The target is an mRNA interferase from Candidatus Desulforudis audaxviator, a type of enzyme that cleaves messenger RNA. The site combines loops, strand residues and the end of a helix, offering both hydrophobic side chains and exposed backbone.

Target sequence: MEIKRGDVFLVNFNPARGSEQAGCRPAVVVQNDVGNKYGPTTIVIAVTTTLKDYPFLVKLSAGEGGLEKDSTANAAQVLTVDKLRLVRKLGNLTSEKMREINRALAVSLGLTLGETQD

The starting design, an 87-residue minibinder: SDEDIDEVDLSELSPKLQKLARRGMRKAVKKLRENAGRRLTQLDFIQAASAGFNVLFEDPDASSKDMMRAMRKVRKITRRQKRKLNQ

This is the structural model for those sequences.
Amino acid sequence: MEIKRGDVFLVNFNPARGSEQAGCRPAVVVQNDVGNKYGPTTIVIAVTTTLKDYPFLVKLSAGEGGLEKDSTANAAQVLTVDKLRLVRKLGNLTSEKMREINRALAVSLGLTLGETQD
Amino acid sequence: SDEDIDEVDLSELSPKLQKLARRGMRKAVKKLRENAGRRLTQLDFIQAASAGFNVLFEDPDASSKDMMRAMRKVRKITRRQKRKLNQ
């Protein structure tokens, strides 16, 4: 299964429960593609229905990344997951949306993006 | 609970956000300690800090500015604890 940064997957966050579908939620892949190709794990941020206006939340409209509902990518919920937990690819986000996610990740993790525009 | 967490100056934050920030710091430190016994990586720090931040989201009335101040305190504690545990 090919996994790229910016892909949206349905991810099983709770495999120990009896109903695996009950623990599945969308998530956005944020790990670099070298790690995605060669490693046994990837890094995702959770997608939820929270609509608060914090700088580490990125709004996703219905249809983006194959999502059926207006949703929020939560850059404060950074998770390493085994690739086996990735159930199904829903779609992918545009480069523009991933730039929003990069900014949100920098906020939530205390990282400094380049100080010079462009 | 770690006494370092209780000594952090949170006077800039509302009393409610002070409680959430201390809870977040305790959760973040607990996450790092669960991996104690091996050298902690940058990813371990990121995941612990992320867990601590999620506690801070529980206050619907927190301003973005106050939230960012509290998140900085969580990050500072988790990074300090990571260094201590990697000695």

Nothing here has been assayed, so all structures and binding effects are a model's predictions.

The binder engages through its third and fourth helices. On helix 3, Leu43, Ile46, Gln47 and Ser50 meet the target's Ala76–Thr80 stretch, with Ile46 also reaching Leu109. Further along, Phe53 lies against target Ser108, Asn54 against Gln77, and Phe57 against Phe56 and Ala76. On helix 4, Met67, Met68 and Met71 cover the target's Tyr54–Phe56 loop and neighboring Val107 and Ser108, while Arg75 hydrogen-bonds to the backbone of those two. Each candidate is compared with the baseline, the best design so far.

The first candidate combines Pro60→Asn and Met68→Val, and the model suggests lower affinity than before. In the binder's loop between helices 3 and 4, Pro60 only grazes target Lys52, whereas Met68 rests on target Pro55 and Val107. The variant cannot be placed reliably. A looser loop or valine's shorter reach could be responsible, and neither mutation is kept.

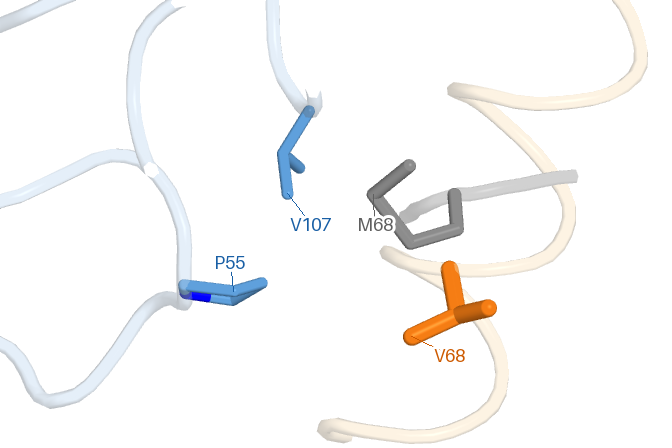
Met68→Val overlaid on the earlier pose near target Pro55 and Val107, with the old side chain gray, the new one orange and target residues blue. Throughout, dashed lines are the polar contacts of just the one model drawn; the text follows the consensus of the predictions, so the two can differ.

For Arg39→Pro with Pro60→Glu, the predicted verdict is unfavorable. Binder Arg39 sits in a loop with no lasting target contact. Glutamate at 60 might in principle pair with target Lys52, but no dependable pose emerges. Both mutations change backbone flexibility, so the cause may lie in the binder's own shape.

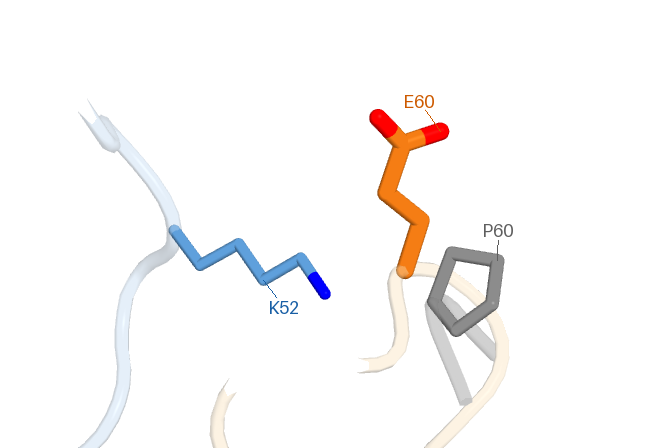
Pro60→Glu overlaid on the earlier pose, beside target Lys52.

With Ser64→Leu and Lys82→Leu, both on helix 4, the complex is predicted to form far more readily. Ser64 only skims target Asp53, Tyr54 and Pro55, while leucine settles against the tyrosine and proline rings. Binder Asn54 also gains a hydrogen bond to target Gln77, and Met68 reaches target Phe56. Position 82 makes no sustained contact either way. A nonpolar group on those rings is a plausible explanation, though the mutations are not separated. This becomes the baseline.

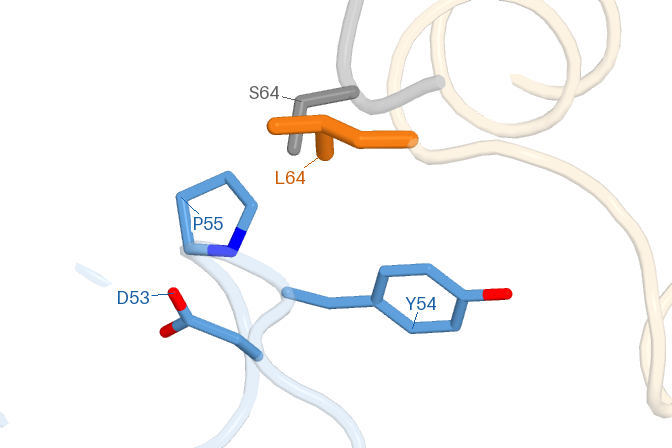
Ser64→Leu with target Asp53, Tyr54 and Pro55.

Phe53→Gln, on helix 3, sharply weakens predicted affinity. The phenyl ring lies against target Ala76 and Ser108. Glutamine trades that for a hydrogen bond to the Ser108 backbone, and the bond from binder Asn54 to target Gln77 disappears. I infer that a polar contact is poor compensation for the ring's broad nonpolar face, and Phe53 stays.

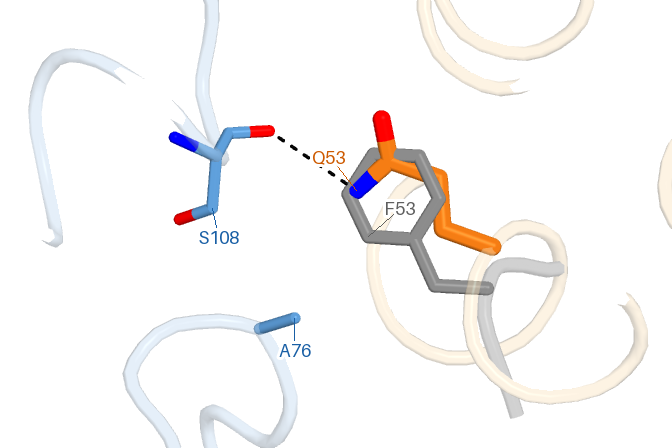
Phe53→Gln with target Ala76 and Ser108.

The variant carrying Asn54→Thr and Phe57→Met is expected to bind more strongly. On helix 3, threonine gives up the hydrogen bond to target Gln77 and now only brushes it. Phe57 lies on target Phe56 and Ala76, whereas methionine contacts Tyr54, Phe56 and Leu57. Its flexible chain may follow this hydrophobic loop better than a rigid ring, although threonine could also contribute. Both mutations enter the baseline.

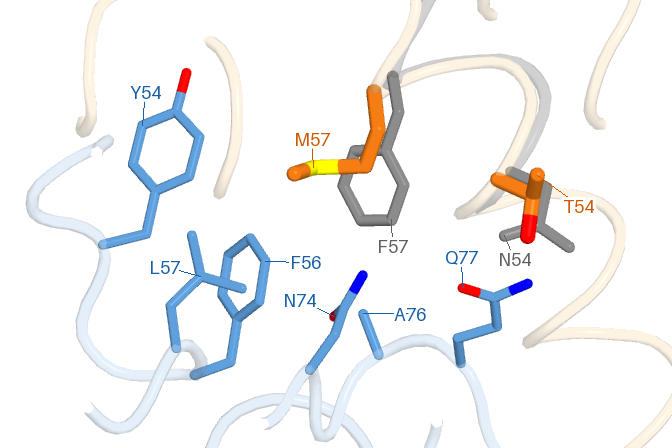
Phe57→Met and Asn54→Thr with target Tyr54, Phe56, Leu57, Asn74, Ala76 and Gln77.

The model suggests that Ser50→Gly with Ala62→Leu lowers affinity. Binder Ser50 hydrogen-bonds to the backbone of target Ala76 and Val78, while glycine, which also tends to destabilize helices, merely grazes Ala76. In the binder's loop, position 62 keeps its backbone bond to target Tyr54 but loses the one to Lys52. Met57 slips off target Tyr54, and a new bond from Gln47 to the target's Thr80 backbone evidently does not compensate. Losing the serine hydroxyl is my leading suspect.

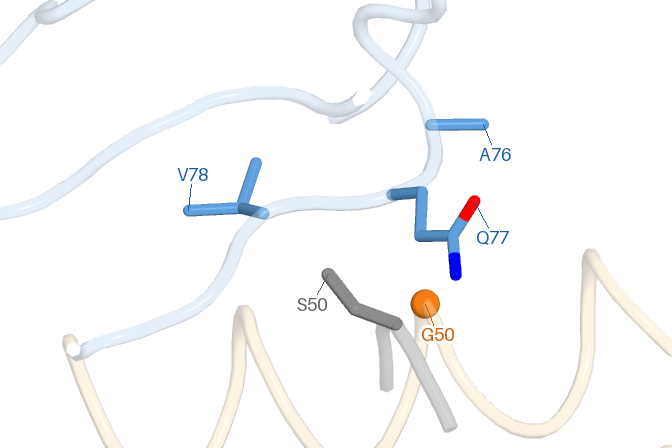
Ser50→Gly with target Ala76, Gln77 and Val78.

Looking at Ile46→Phe with Leu64→Tyr, the computed verdict is unfavorable. Binder Ile46 fits against target Val78 and Leu109, while phenylalanine exchanges Val78 for Leu111. Tyrosine at 64 retains target Pro55 but loses Tyr54. Binder Met68 picks up Pro55 as Met57 loses target Leu57. Either ring may be too bulky to sit as its aliphatic predecessor does.

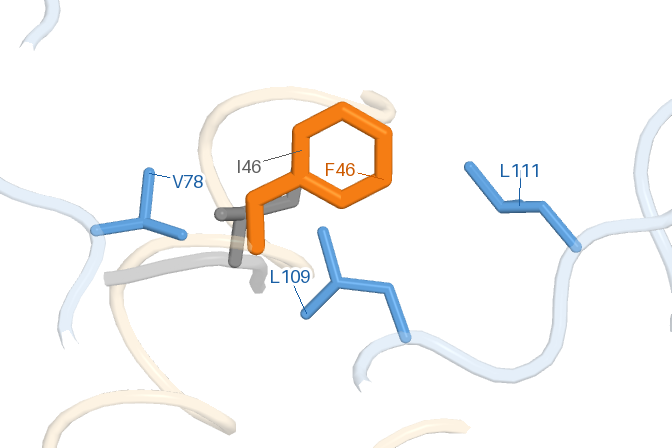
Ile46→Phe with target Val78, Leu109 and Leu111.

Upon Ile46→Phe with Phe53→Glu, the modelled complex forms far less readily. The baseline has Ile46 on target Val78 and Leu109 and Phe53 on Ala76, but the variant has no trustworthy placement. Since Phe46 allows a pose in the previous candidate, suspicion falls on glutamate, which would put a charge where a nonpolar ring sits.

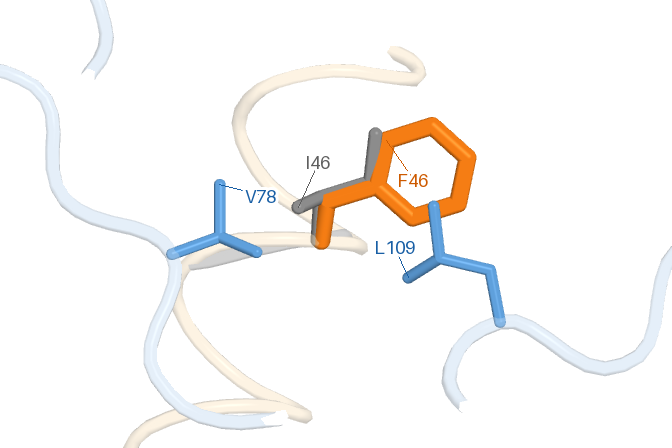
Ile46→Phe overlaid on the earlier pose, with target Val78 and Leu109.

Pairing Phe53→Leu with Asp59→Asn greatly weakens predicted affinity. Again the model cannot settle on a pose. Binder Asp59 is a loop residue without a regular target partner, while Phe53 covers target Ala76. Leucine preserves hydrophobicity, so the ring's size and flatness may matter too, though an effect of Asn59 on the loop cannot be excluded.

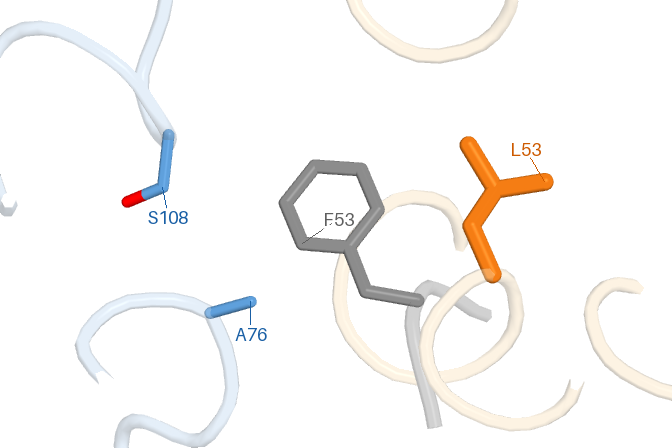
Phe53→Leu overlaid on the earlier pose, with target Ala76 and Ser108.

The Thr54→Asn, Leu82→Tyr variant is predicted to bind more weakly. Restoring the binder's asparagine does not restore its hydrogen bond to target Gln77, which both side chains only skim. Position 82 remains without a stable target contact. The contacts do not explain the loss, and Thr54 and Leu82 stay.

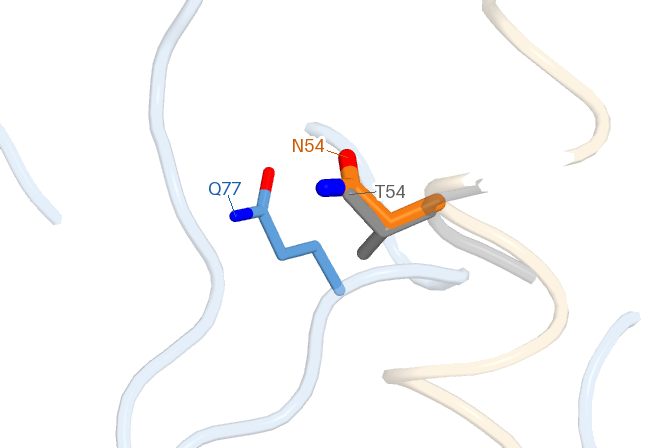
Thr54→Asn beside target Gln77.

The model suggests that Arg69→Lys leaves affinity about where it was. Neither side chain at this helix 4 position engages the target consistently, and the positive charge is preserved, so little change makes sense. The baseline keeps arginine.

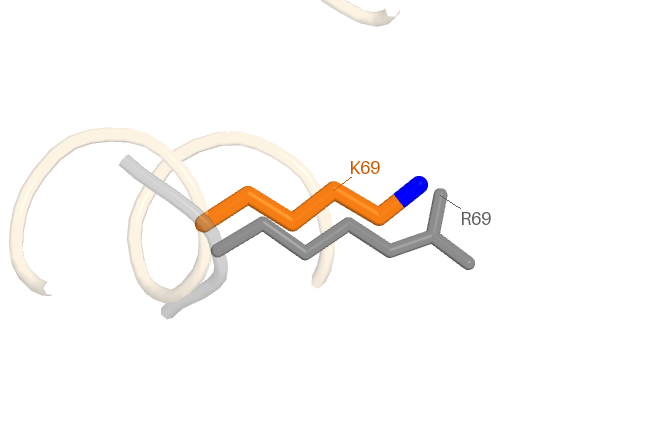
Arg69→Lys, with no target residue near enough to draw.

For Leu43→Arg, the predicted verdict is essentially neutral. Binder Leu43, on helix 3, rests on target Ile43. Arginine preserves that contact, presumably through its aliphatic stem, and adds a hydrogen bond to target Gln31. Binder Met68 gains target Pro55 while Met57 loses Leu57. The extra bond brings no clear return, perhaps because water competes for it, and leucine stays.

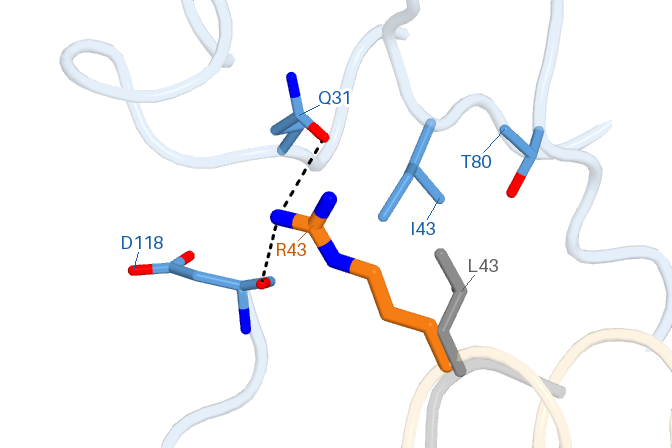
Leu43→Arg with target Gln31, Ile43, Thr80 and Asp118.

Upon Leu64→Ala, the complex is predicted to form more readily. Leucine contacts target Tyr54 and Pro55. Alanine keeps only Tyr54, but binder Met68 now lies against Pro55. Leucine's bulk is therefore dispensable in the model. A methyl group may supply enough nonpolar contact while favoring the helix and leaving its neighbors room. Ala64 joins the baseline.

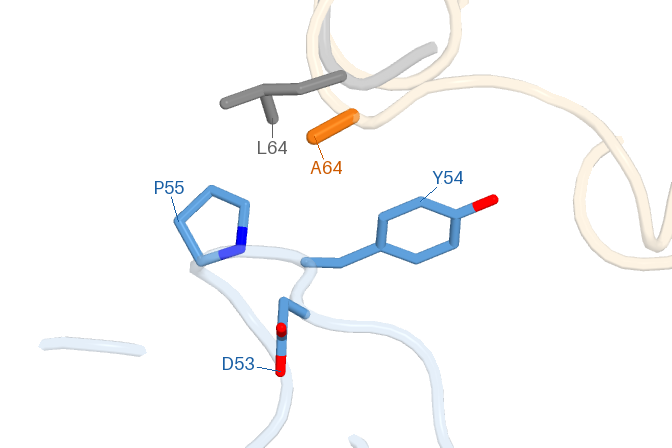
Leu64→Ala with target Asp53, Tyr54 and Pro55.

Met67→Ile leaves predicted affinity much as it is. From helix 4, both side chains lie against target Tyr54 and Phe56. This aromatic surface seems to accept either medium-sized hydrophobic residue, and methionine is retained.

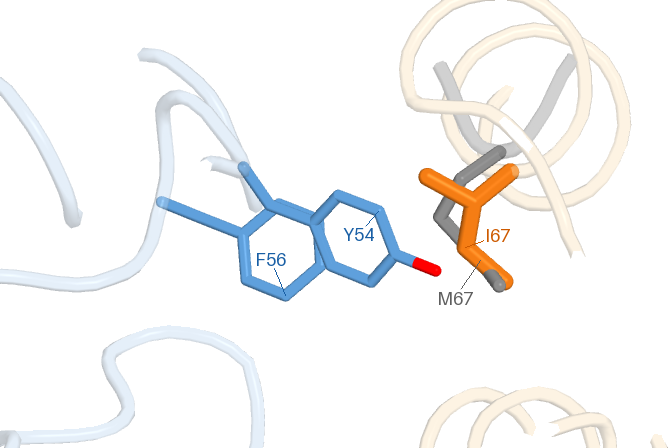
Met67→Ile with target Tyr54 and Phe56.

All told, the Met67→Tyr variant is expected to bind more weakly. Tyrosine still contacts target Tyr54 and Phe56, and binder Asp61 gains a salt bridge to target Lys52, but binder Met57 loses its contact with Tyr54. The larger ring may crowd a patch that methionine and isoleucine share comfortably with Met57.

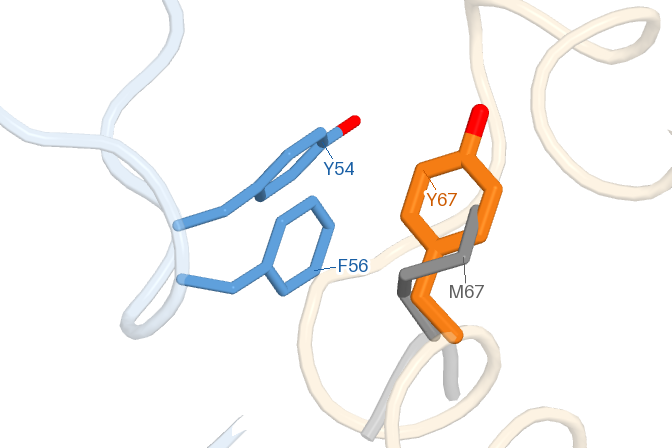
Met67→Tyr with target Tyr54 and Phe56.

The model suggests that Asp61→Glu with Ala62→Arg, both in the binder's loop, leaves affinity lower than before. Either acid only brushes target Lys52, and position 62 keeps its backbone hydrogen bond to target Tyr54. The contacts offer no explanation, though the longer side chains visibly gain nothing.

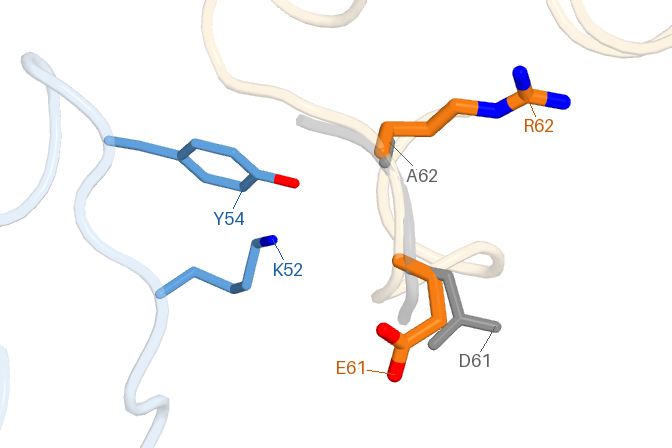
Ala62→Arg and Asp61→Glu with target Lys52 and Tyr54.

Looking at Ser50→Ile with Ala64→Lys, the predicted verdict is strongly unfavorable. No credible pose remains. Isoleucine cannot make serine's side-chain hydrogen bonds to the backbone of target Ala76 and Val78, and it adds branched bulk. Lysine puts a long, charged chain where alanine meets target Tyr54. Either could disrupt the interface, and neither is kept.

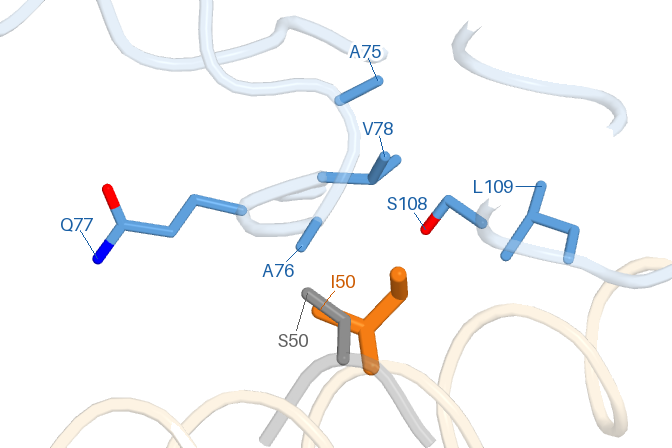
Ser50→Ile overlaid on the earlier pose, with target Ala75, Ala76, Gln77, Val78, Ser108 and Leu109.

The best design overall is the Leu64→Ala candidate, which differs from the start by Asn54→Thr, Phe57→Met, Ser64→Ala and Lys82→Leu. Its interface is modelled with confidence, and its predicted binding is far better than the starting design's.

Final sequence: SDEDIDEVDLSELSPKLQKLARRGMRKAVKKLRENAGRRLTQLDFIQAASAGFTVLMEDPDASAKDMMRAMRKVRKITRRQLRKLNQ

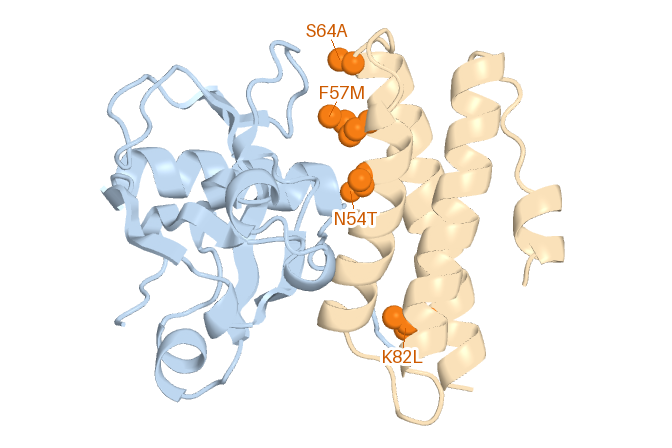
The final complex, with the target pale blue, the binder pale orange and the side chains that differ from the start as orange spheres.

For this target, the predictions favor a closely fitted hydrophobic surface supported by hydrogen bonds to exposed backbone. On the binder's helix 3, they favor phenylalanine at 53 against target Ala76 and Ser108, the best-supported requirement, along with Ser50 bonding to the Ala76 and Val78 backbone and aliphatic Ile46 on Val78 and Leu109. Over the target's Tyr54–Phe56 loop, they favor moderate nonpolar side chains: methionine at binder position 57, methionine or isoleucine at 67, and small alanine at 64.

The best design also uses Met68 and Met71 on target Phe56, with Gln47 bonding to Thr80, Arg75 to the Ser108 backbone, and the backbone of Pro60 and Ala62 to Lys52 and Tyr54, though none is tested alone. Binder Thr54 and Leu82 are carried along without a clear role, while 43 and 69 tolerate the substitutions tried.

The predictions argue against a polar residue at binder position 53 and tyrosine at 67. Less firmly, since these come from paired mutations, they discourage leucine at 53, rings at 46 or 64, lysine at 64, valine at 68, and replacing Ser50, Pro60 or Ala62. A new hydrogen bond or salt bridge is not enough by itself to raise predicted affinity here, especially if it costs hydrophobic packing.